Fitting an antibody to an acidic surface on a glycosyltransferase

Carboxylates are costly to pull out of water, and this site on a glycosyltransferase from Gammaproteobacteria sets several of them among nonpolar side chains. The problem for a binder, here an antibody Fv, is to cover both kinds of surface at once. All structures and binding effects described here are computed, and none is measured.

The target sequence is: MKVALISQNASPGLMIFRKDFIEYLVLAGHDVFLFAIDYSELTRSLVEDMGAIAVDYSLSKTGITPFKDIKDTWLLSRKLKELKVDVTFSFFIKPSIYGTIAAKIASVPRRIAMLEGLGYIHS

The starting antibody is: VH: EVQLEESGPELVRPGTSVKISCKASGYNSTSLYLGWVKQRPGHGFEWIGDINLKKGTTTNNEKFRGKAILTADTSSSTAYMQLSSLTSEDSAVYFCARFIGSSRLIAYWGQGTSVTVSS VL: DIVLTQAAFSNPVTLGASASISCRSSKSLVNSDGKTSLYWYLQKPGQSPQLLIYQASIRISGAPDRFSGSGSGTDFTLRISRVEAEDVGVYYCAQSLDLPITFGGGTKLEIK

Predicted starting complex, target first:
């Protein structure tokens, strides 16, 4: 399968937090695409060393920016369609909202949002 | 999905060289670590080395220094291994494999390339 | 180099019985992060090896749940409950704690 993990920041701490999940998916034979907004050469290399693919995308961190948010969602949907993603996992509130919308526009069959708390998973 | 396609069987003479290839297909191919593991009856598996397709950097087993040279063509997502000064001890099946860079775990293996060195 | 020692043959087992395959390391395989760099591979006759277990005890997705890995430090065991005919092959342990990556000699599982 082609699996997209949609997050906000590409911090090294967030990579360590999800390292075991990413490794499990890679060893299961999946193509794992890790979407983030602020990749550096270091954080991109960390993703690649786990066997995943770093993918840049755009999302405003704060507030509501209607035209930019619509544009960002459309571009994300096009990228998901281009990569032929089969399932999305979205993290944090804003990436979960816009990532799910973009995934629906791209006709991604499975869309899962990982909200903090007791681990609710929705498709 | 990433797949490994190795070059076909080789029948070669002692003292010559051979170059075998492993092509990765799929979106993950440019960020892959690919490498080779040698299998001979009675000798089990021996790791030869791996190469990062994007960076071109190699990690090599000292046992194969001067014997095996790993190279890559990033544009075609292909790794190569050249074996030189071939002897009967080089007759083996050489498996291309995908390595995970952080753990050096072999995630999966190609079908193997048989190299037969005959006089 | 880290040496991994396996017996060349297991005792033949009947279908449905349990089998155990041992691997002993010349050095502790526990990494600085507390994880164990030991892996189990199966090579079925005429096939390429396939990964079954990583970090000594974690089964990959798609590996049958009758396979389990255990052990710590230097002594490791792969257990196969309810052995099936398709489980025939040679089982290898491997380590990636230190370079060079090394493999056990392999243990052949035979059915009576």
């Amino acid at each position: 399968m082609k699996v997209a993990l949609i997050s906000q920041n590409a911090s090294p701490g967030l990579m360590i937090f999800r390292k075991d999940f990413i490794e499990y998916l890679v060893l299961a034979g999946h193509d794992v695409f890790l979407f983030a907004i602020d990749y550096s050469e270091l954080t991109r290399s960390l993703v690649e060393d786990m066997g995943a693919i770093a993918v840049d995308y755009s999302l405003s961190k704060t507030g509501i920016t209607p035209f930019k948010d619509i544009k960002d969602t459309w571009l994300l949907s096009r990228k998901l369609k281009e990569l032929k993603v089969d399932v999305t996992f979205s993290f944090f509130i804003k990436p979960s909202i816009y990532g799910t919308i973009a995934a629906k526009i791209a006709s991604v069959p499975r869309r899962i949002a990982m909200l903090e708390g007791l681990g609710y998973i929705h498709s | 999905e990433v797949q490994l396609e190795e070059s076909g069987p080789e029948l070669v003479r002692p003292g010559t060289s051979v170059k075998i290839s492993c092509k990765a297909s799929g979106y993950n191919s440019t960020s892959l670590y690919l490498g080779w593991v040698k299998q001979r009856p009675g000798h089990g598996f021996e790791w030869i080395g791996d190469i990062n397709l994007k960076k071109g950097t190699t990690t090599n087993n000292e046992k194969f220094r001067g014997k095996a040279i790993l190279t890559a063509d990033t544009s075609s997502s292909t790794a190569y291994m050249q074996l030189s000064s071939l002897t009967s001890e080089d007759s083996a099946v050489y498996f291309c494999a995908r390595f995970i860079g952080s753990s050096r775990l072999i995630a999966y293996w190609g079908q193997g390339t048989s190299v037969t060195v005959s006089s | 180099d880290i040496v991994l020692t396996q017996a060349a043959f297991s005792n033949p087992v009947t279908l449905g019985a349990s089998a155990s395959i041992s691997c002993r390391s010349s050095k502790s395989l526990v990494n600085s992060d507390g994880k164990t760099s030991l892996y189990w591979y199966l090579q079925k006759p005429g096939q390429s090896p396939q990964l079954l277990i990583y970090q000594a005890s974690i089964r990959i997705s798609g590996a049958p749940d009758r396979f389990s890995g255990s052990g710590s430090g230097t002594d490791f065991t792969l257990r196969i409950s309810r052995v099936e005919a398709e489980d025939v092959g040679v089982y290898y342990c491997a380590q990636s704690l230190d370079l060079p990556i090394t493999f056990g000699g392999g243990t052949k599982l035979e059915i009576k």

Numbering runs sequentially along each chain. Antibody residues are marked VH or VL, and unmarked residues belong to the target. Each variant is built on, and compared with, the best design so far, called the incumbent.

Do VH I100T and S102F make the association less stable? Yes, it is predicted to be less stable. In the incumbent, VH Ile100 rests against target Met50, and VH Ser102 hydrogen-bonds to the backbone of Asp49. The variant cannot be placed reliably on the target, so its contacts offer no explanation.

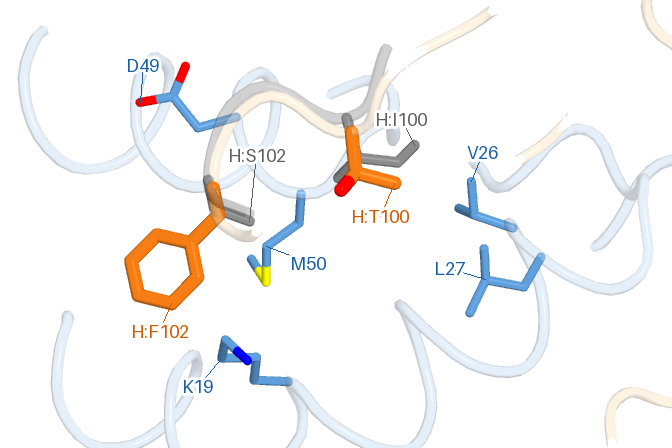
VH I100T and S102F near target Asp49 and Met50, with old side chains gray, new ones orange and target residues blue. These views use one predicted model apiece and draw its polar contacts as dashes; the text counts only contacts that most of the models share.

Is it true that the VH S103L variant binds more poorly than the incumbent? No, it is predicted to bind more strongly, and it becomes the incumbent. The serine only grazes target Glu23, whereas leucine packs against it. VH Ser102 gains a hydrogen bond to Glu23 and contact with Met50, while VL Gln55 loses its bond to Glu23. Leucine probably helps by covering the glutamate's hydrocarbon portion and settling the neighbouring serine.

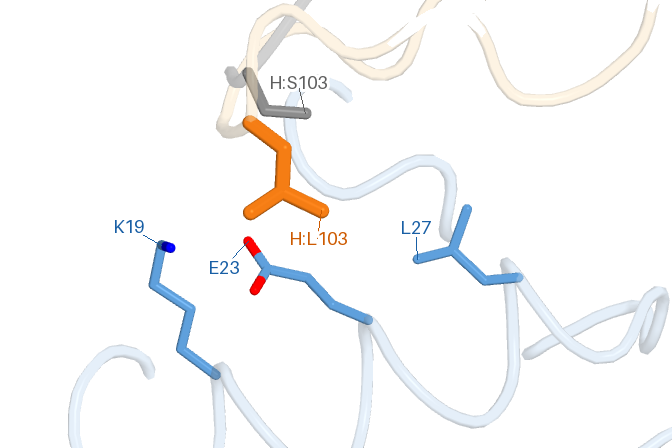
VH S103L with target Lys19, Glu23 and Leu27.

What would you expect from VH S31N and R98V? Expect weaker binding. Asparagine lies against target Glu48 as serine does, but valine cannot replace the hydrogen bond from VH Arg98 to the backbone of Gly51. That loss is a plausible cause, although neither substitution is tested alone.

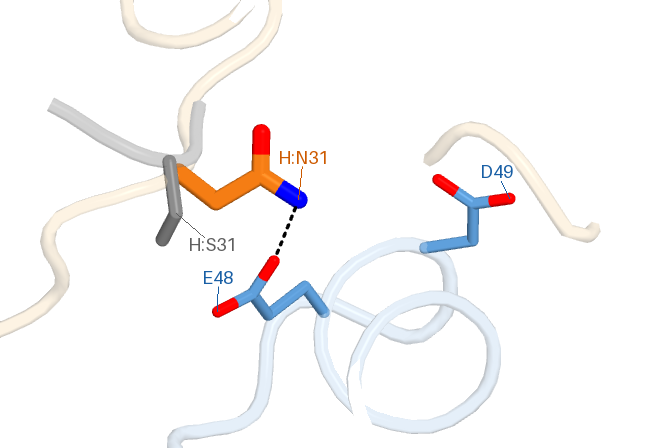
VH S31N beside target Glu48 and Asp49.

Do VH L105F and VL I58Q tend to improve or spoil binding? They spoil predicted binding badly. Phenylalanine keeps the leucine's contact with target Leu27, while glutamine gives up a glancing contact with Tyr24. Both VH Ile100 and VH Ser102 come away from Met50, suggesting that the larger ring may displace the CDR-H3 loop.

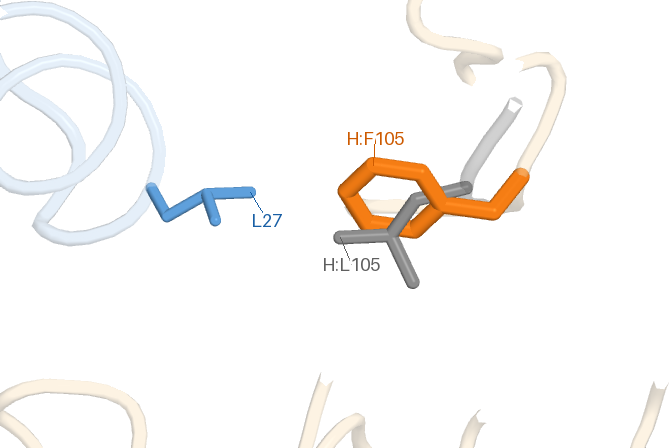
VH L105F beside target Leu27.

Do VH L34I and N52K strengthen binding? Yes, modelled binding strengthens, and both are carried forward. VH Asn52 has no lasting partner on the target, but lysine reaches Glu48 and forms a salt bridge, which may outweigh the hydrogen bond lost between VH Lys55 and Ser45. VH position 34 makes no steady contact before or after, though an indirect contribution remains possible.

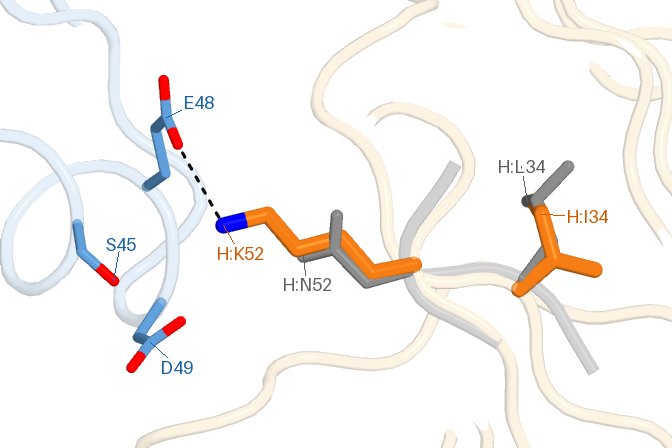
VH L34I and N52K with target Ser45, Glu48 and Asp49.

Would VH Y27W and L103Y make the binder better? Probably not; it looks far worse in the prediction. VH Tyr27 sits on a nonpolar patch of target Phe33, Ile53 and Leu83, whereas tryptophan merely brushes Gly29 and Asp31. VH Tyr103 contacts Lys19 as well as Glu23, but the hydrogen bonds from VH Ser102 to Glu23 and VH Glu1 to Asp31 disappear, along with the packing of VH Tyr33 against Asp49. The bulkier rings may force the antibody to sit differently.

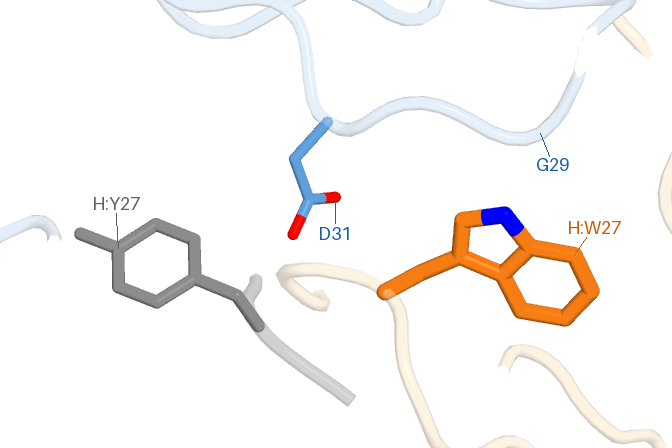
VH Y27W near target Gly29 and Asp31, with the old binder laid onto the new pose.

Do VH N28D and S102K destabilize the association? Yes, its computed stability falls sharply. VH Asp28 retains the contact with target Ile53 but brings a negative charge close to Glu48. VH Lys102 still touches Asp49, yet loses the serine's hydrogen bonds to Glu23 and Asp49 and its contact with Met50. VL Ser61 also leaves Tyr24. Repulsion and lost bonds could both contribute.

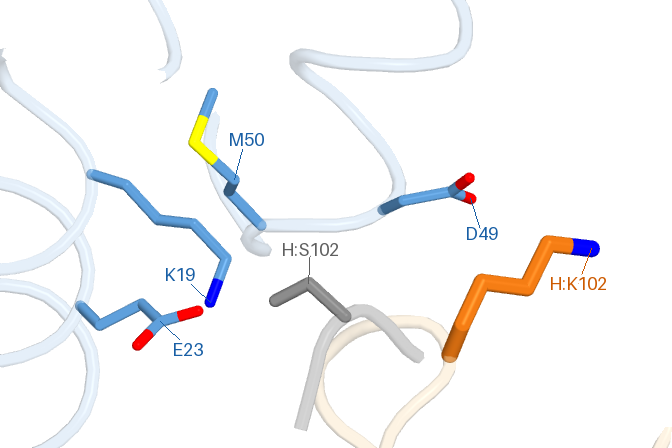
VH S102K among target Lys19, Glu23, Asp49 and Met50.

Suppose a colleague thinks VH L103F binds more poorly than the incumbent: would you agree? The prediction agrees, by a wide margin. Phenylalanine packs against target Glu23 just as leucine does, and the only other change separates VL Lys35 from the like-charged Lys19. These contacts do not explain the drop, though a rigid ring may fit less well than a branched chain.

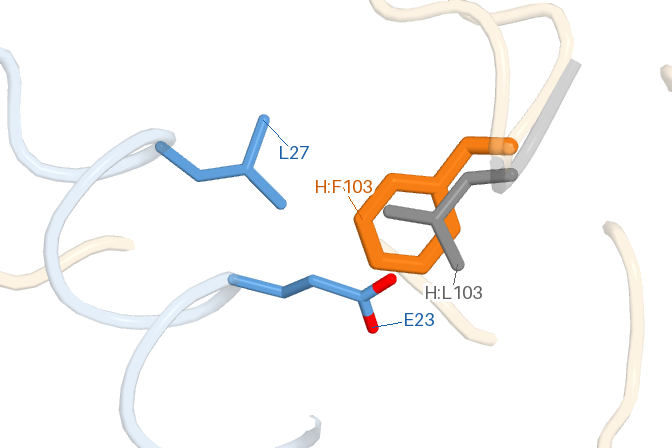
VH L103F beside target Glu23 and Leu27.

What should happen with VH L103Q and VL L97S? Weaker binding is expected. Glutamine preserves the packing against target Glu23 and adds a hydrogen bond to it, while VL position 97 has no steady target contact in either form. The new bond may not repay the cost of dehydrating an amide, or the VL substitution may act indirectly.

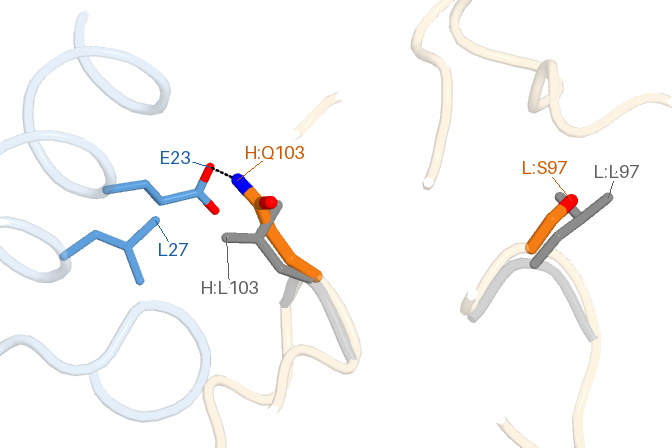
VH L103Q and VL L97S with target Glu23 and Leu27.

Are VH Y33H and G101M likely to improve binding or spoil it? They improve predicted binding, and this variant becomes the incumbent. Histidine keeps the tyrosine's hydrogen bond to target Asp49 but not its packing. Methionine now lies against Asp49 while preserving the glycine's backbone hydrogen bond. VH Lys52 loses its salt bridge to Glu48, and VH Ser102 stops packing against Asp49. The pair may enclose the aspartate more snugly, but their shares cannot be separated.

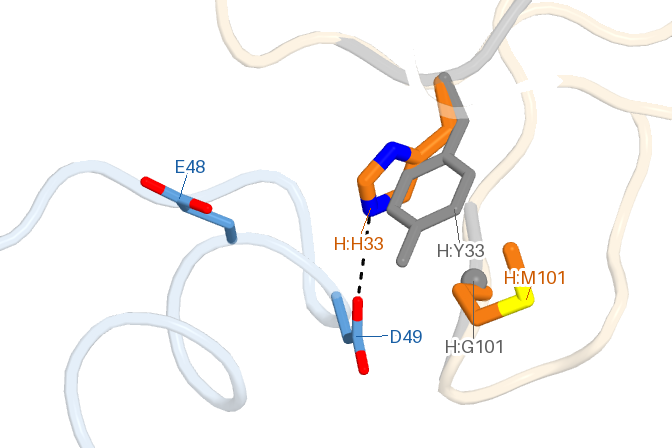
VH Y33H and G101M with target Glu48 and Asp49.

Do VH Y27V and S102Y strengthen binding? No, modelled binding gets weaker. Valine keeps target Phe33 and Ile53 and adds Asp31, but no longer reaches Leu83. VH Tyr102 lies against Lys19, Asp49 and Met50 and retains the bond between backbones, yet lacks the serine's side-chain hydrogen bonds. VL Ile58 also parts from Tyr24. The added packing apparently fails to cover these losses.

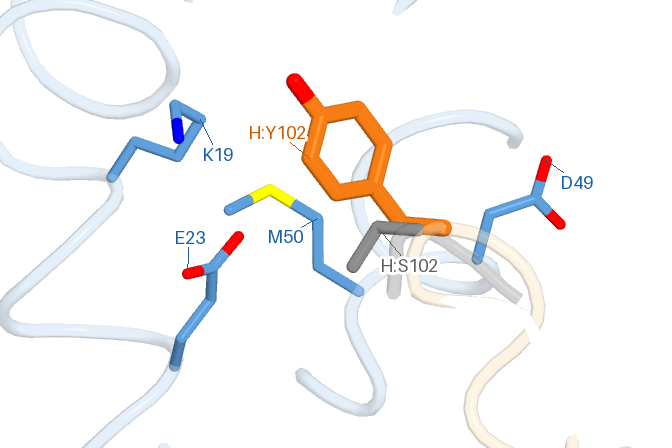
VH S102Y among target Lys19, Glu23, Asp49 and Met50.

Would VH H33F and I100P make a better binder? Probably not; the prediction is worse. Phenylalanine touches target Asp49 but cannot hydrogen-bond as histidine does, and proline only skims Met50, where isoleucine packs. Among other shifts, VH Lys52 switches its salt bridge from Asp49 to Glu48, and VL Ile58 leaves Tyr24. Depriving Asp49 of polar partners is one likely cost.

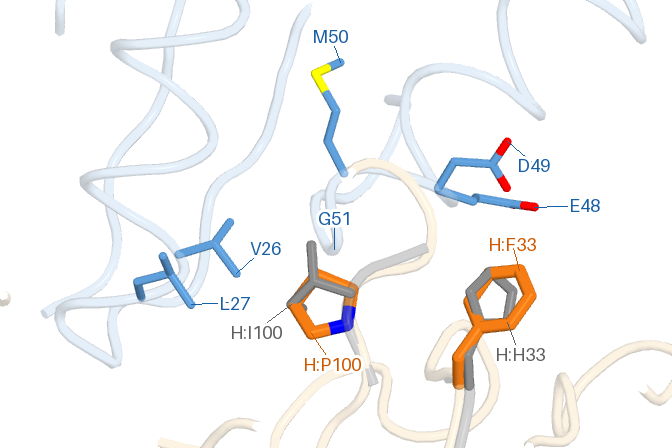
VH H33F and I100P near target Leu27, Glu48, Asp49 and Met50.

Does VH S102L make the association less stable? Yes, computed stability declines. Leucine contacts target Lys19, Leu46, Asp49 and Met50 and keeps the bond between backbones, but the hydroxyl's bonds to Glu23 and the Asp49 backbone are gone. VH Glu1 also approaches the like-charged Asp31, and VL Ile58 loses Tyr24. This lone substitution gives the clearest hint that a small hydroxyl is worth more here than extra packing.

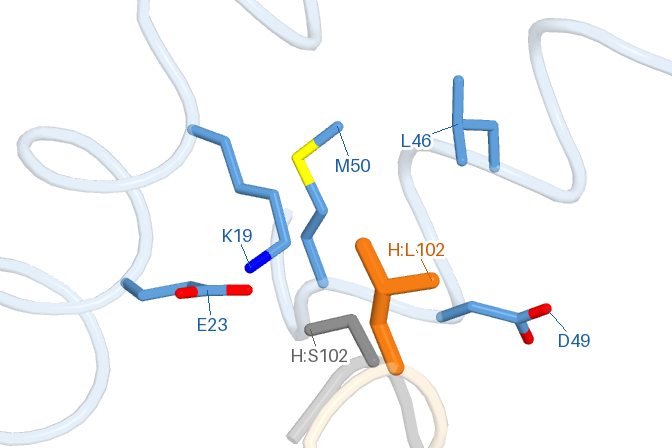
VH S102L among target Lys19, Glu23, Leu46, Asp49 and Met50.

Is it true that the variant with VH S31T and VL D98E binds more poorly? No, predicted binding is comparable, and the incumbent stays. Threonine meets target Glu48 much as serine does, and neither acid at VL position 98 steadily engages the target.

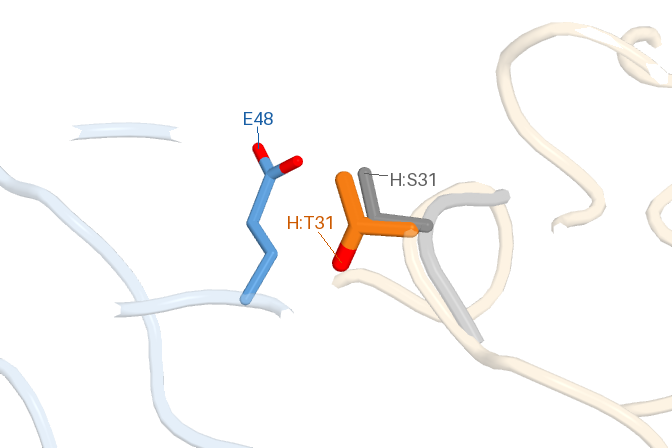
VH S31T beside target Glu48.

What would you expect from VH L103P and A107G? Expect much weaker binding. Proline still contacts target Glu23, while glycine loses the alanine's faint touch on Leu27. VH Ser102 gains packing against Asp49 but gives up its side-chain hydrogen bonds and its contact with Met50. Proline restricts a backbone and glycine loosens it, so either could reshape the loop.

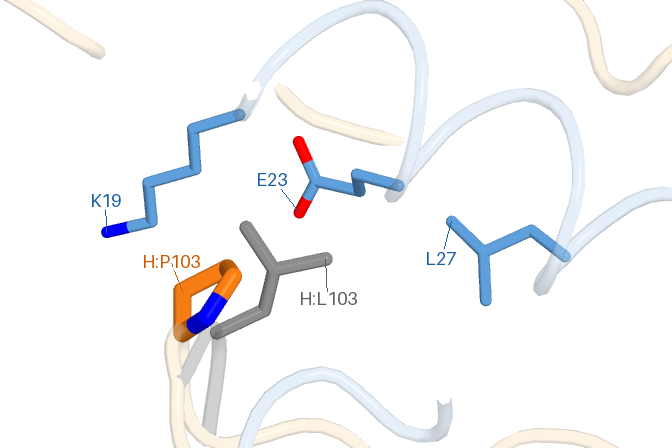
VH L103P with target Lys19, Glu23 and Leu27.

The best design overall carries VH Y33H, L34I, N52K, G101M and S103L, with VL unchanged. It is predicted to be far better than the start, with moderate confidence in its modelled interface.

Its sequence is: VH: EVQLEESGPELVRPGTSVKISCKASGYNSTSLHIGWVKQRPGHGFEWIGDIKLKKGTTTNNEKFRGKAILTADTSSSTAYMQLSSLTSEDSAVYFCARFIMSLRLIAYWGQGTSVTVSS VL: DIVLTQAAFSNPVTLGASASISCRSSKSLVNSDGKTSLYWYLQKPGQSPQLLIYQASIRISGAPDRFSGSGSGTDFTLRISRVEAEDVGVYYCAQSLDLPITFGGGTKLEIK

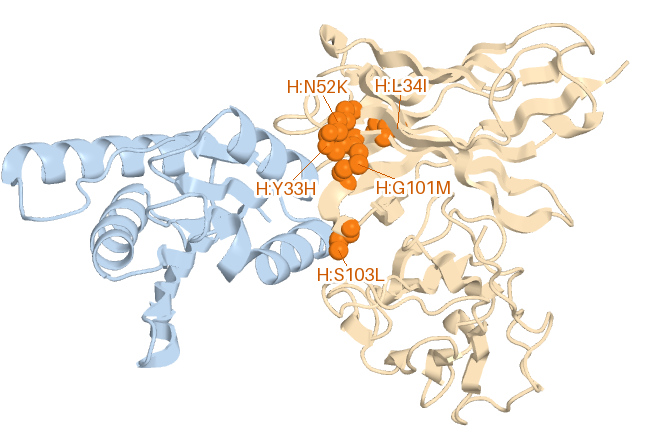
The final complex, with the target pale blue, the binder pale orange and side chains that differ from the start as orange spheres.

The predictions favor a CDR-H3 that spans target Glu23, Leu27, Asp49 and Met50 with nonaromatic hydrophobic side chains around a small hydrogen-bonding one: VH Ile100, VH Met101, VH Leu103 and VH Leu105 around VH Ser102. The preferences for serine at VH 102 and leucine at VH 103 are the best supported, because single substitutions test them.

Around that loop, the favored design gives Asp49 polar partners in VH His33 and VH Lys52, and pairs VH Lys54 with Glu48 and VL Lys35 with Asp20. It keeps VH Arg98 bonded to the Gly51 backbone and VH Tyr27 on the nonpolar patch. The predictions argue against bulk at VH 102 and aromatic rings at VH 103. Less certainly, since the evidence comes from paired substitutions, they also discourage proline at VH 100 or 103, a ring at VH 105 and an acid near Glu48.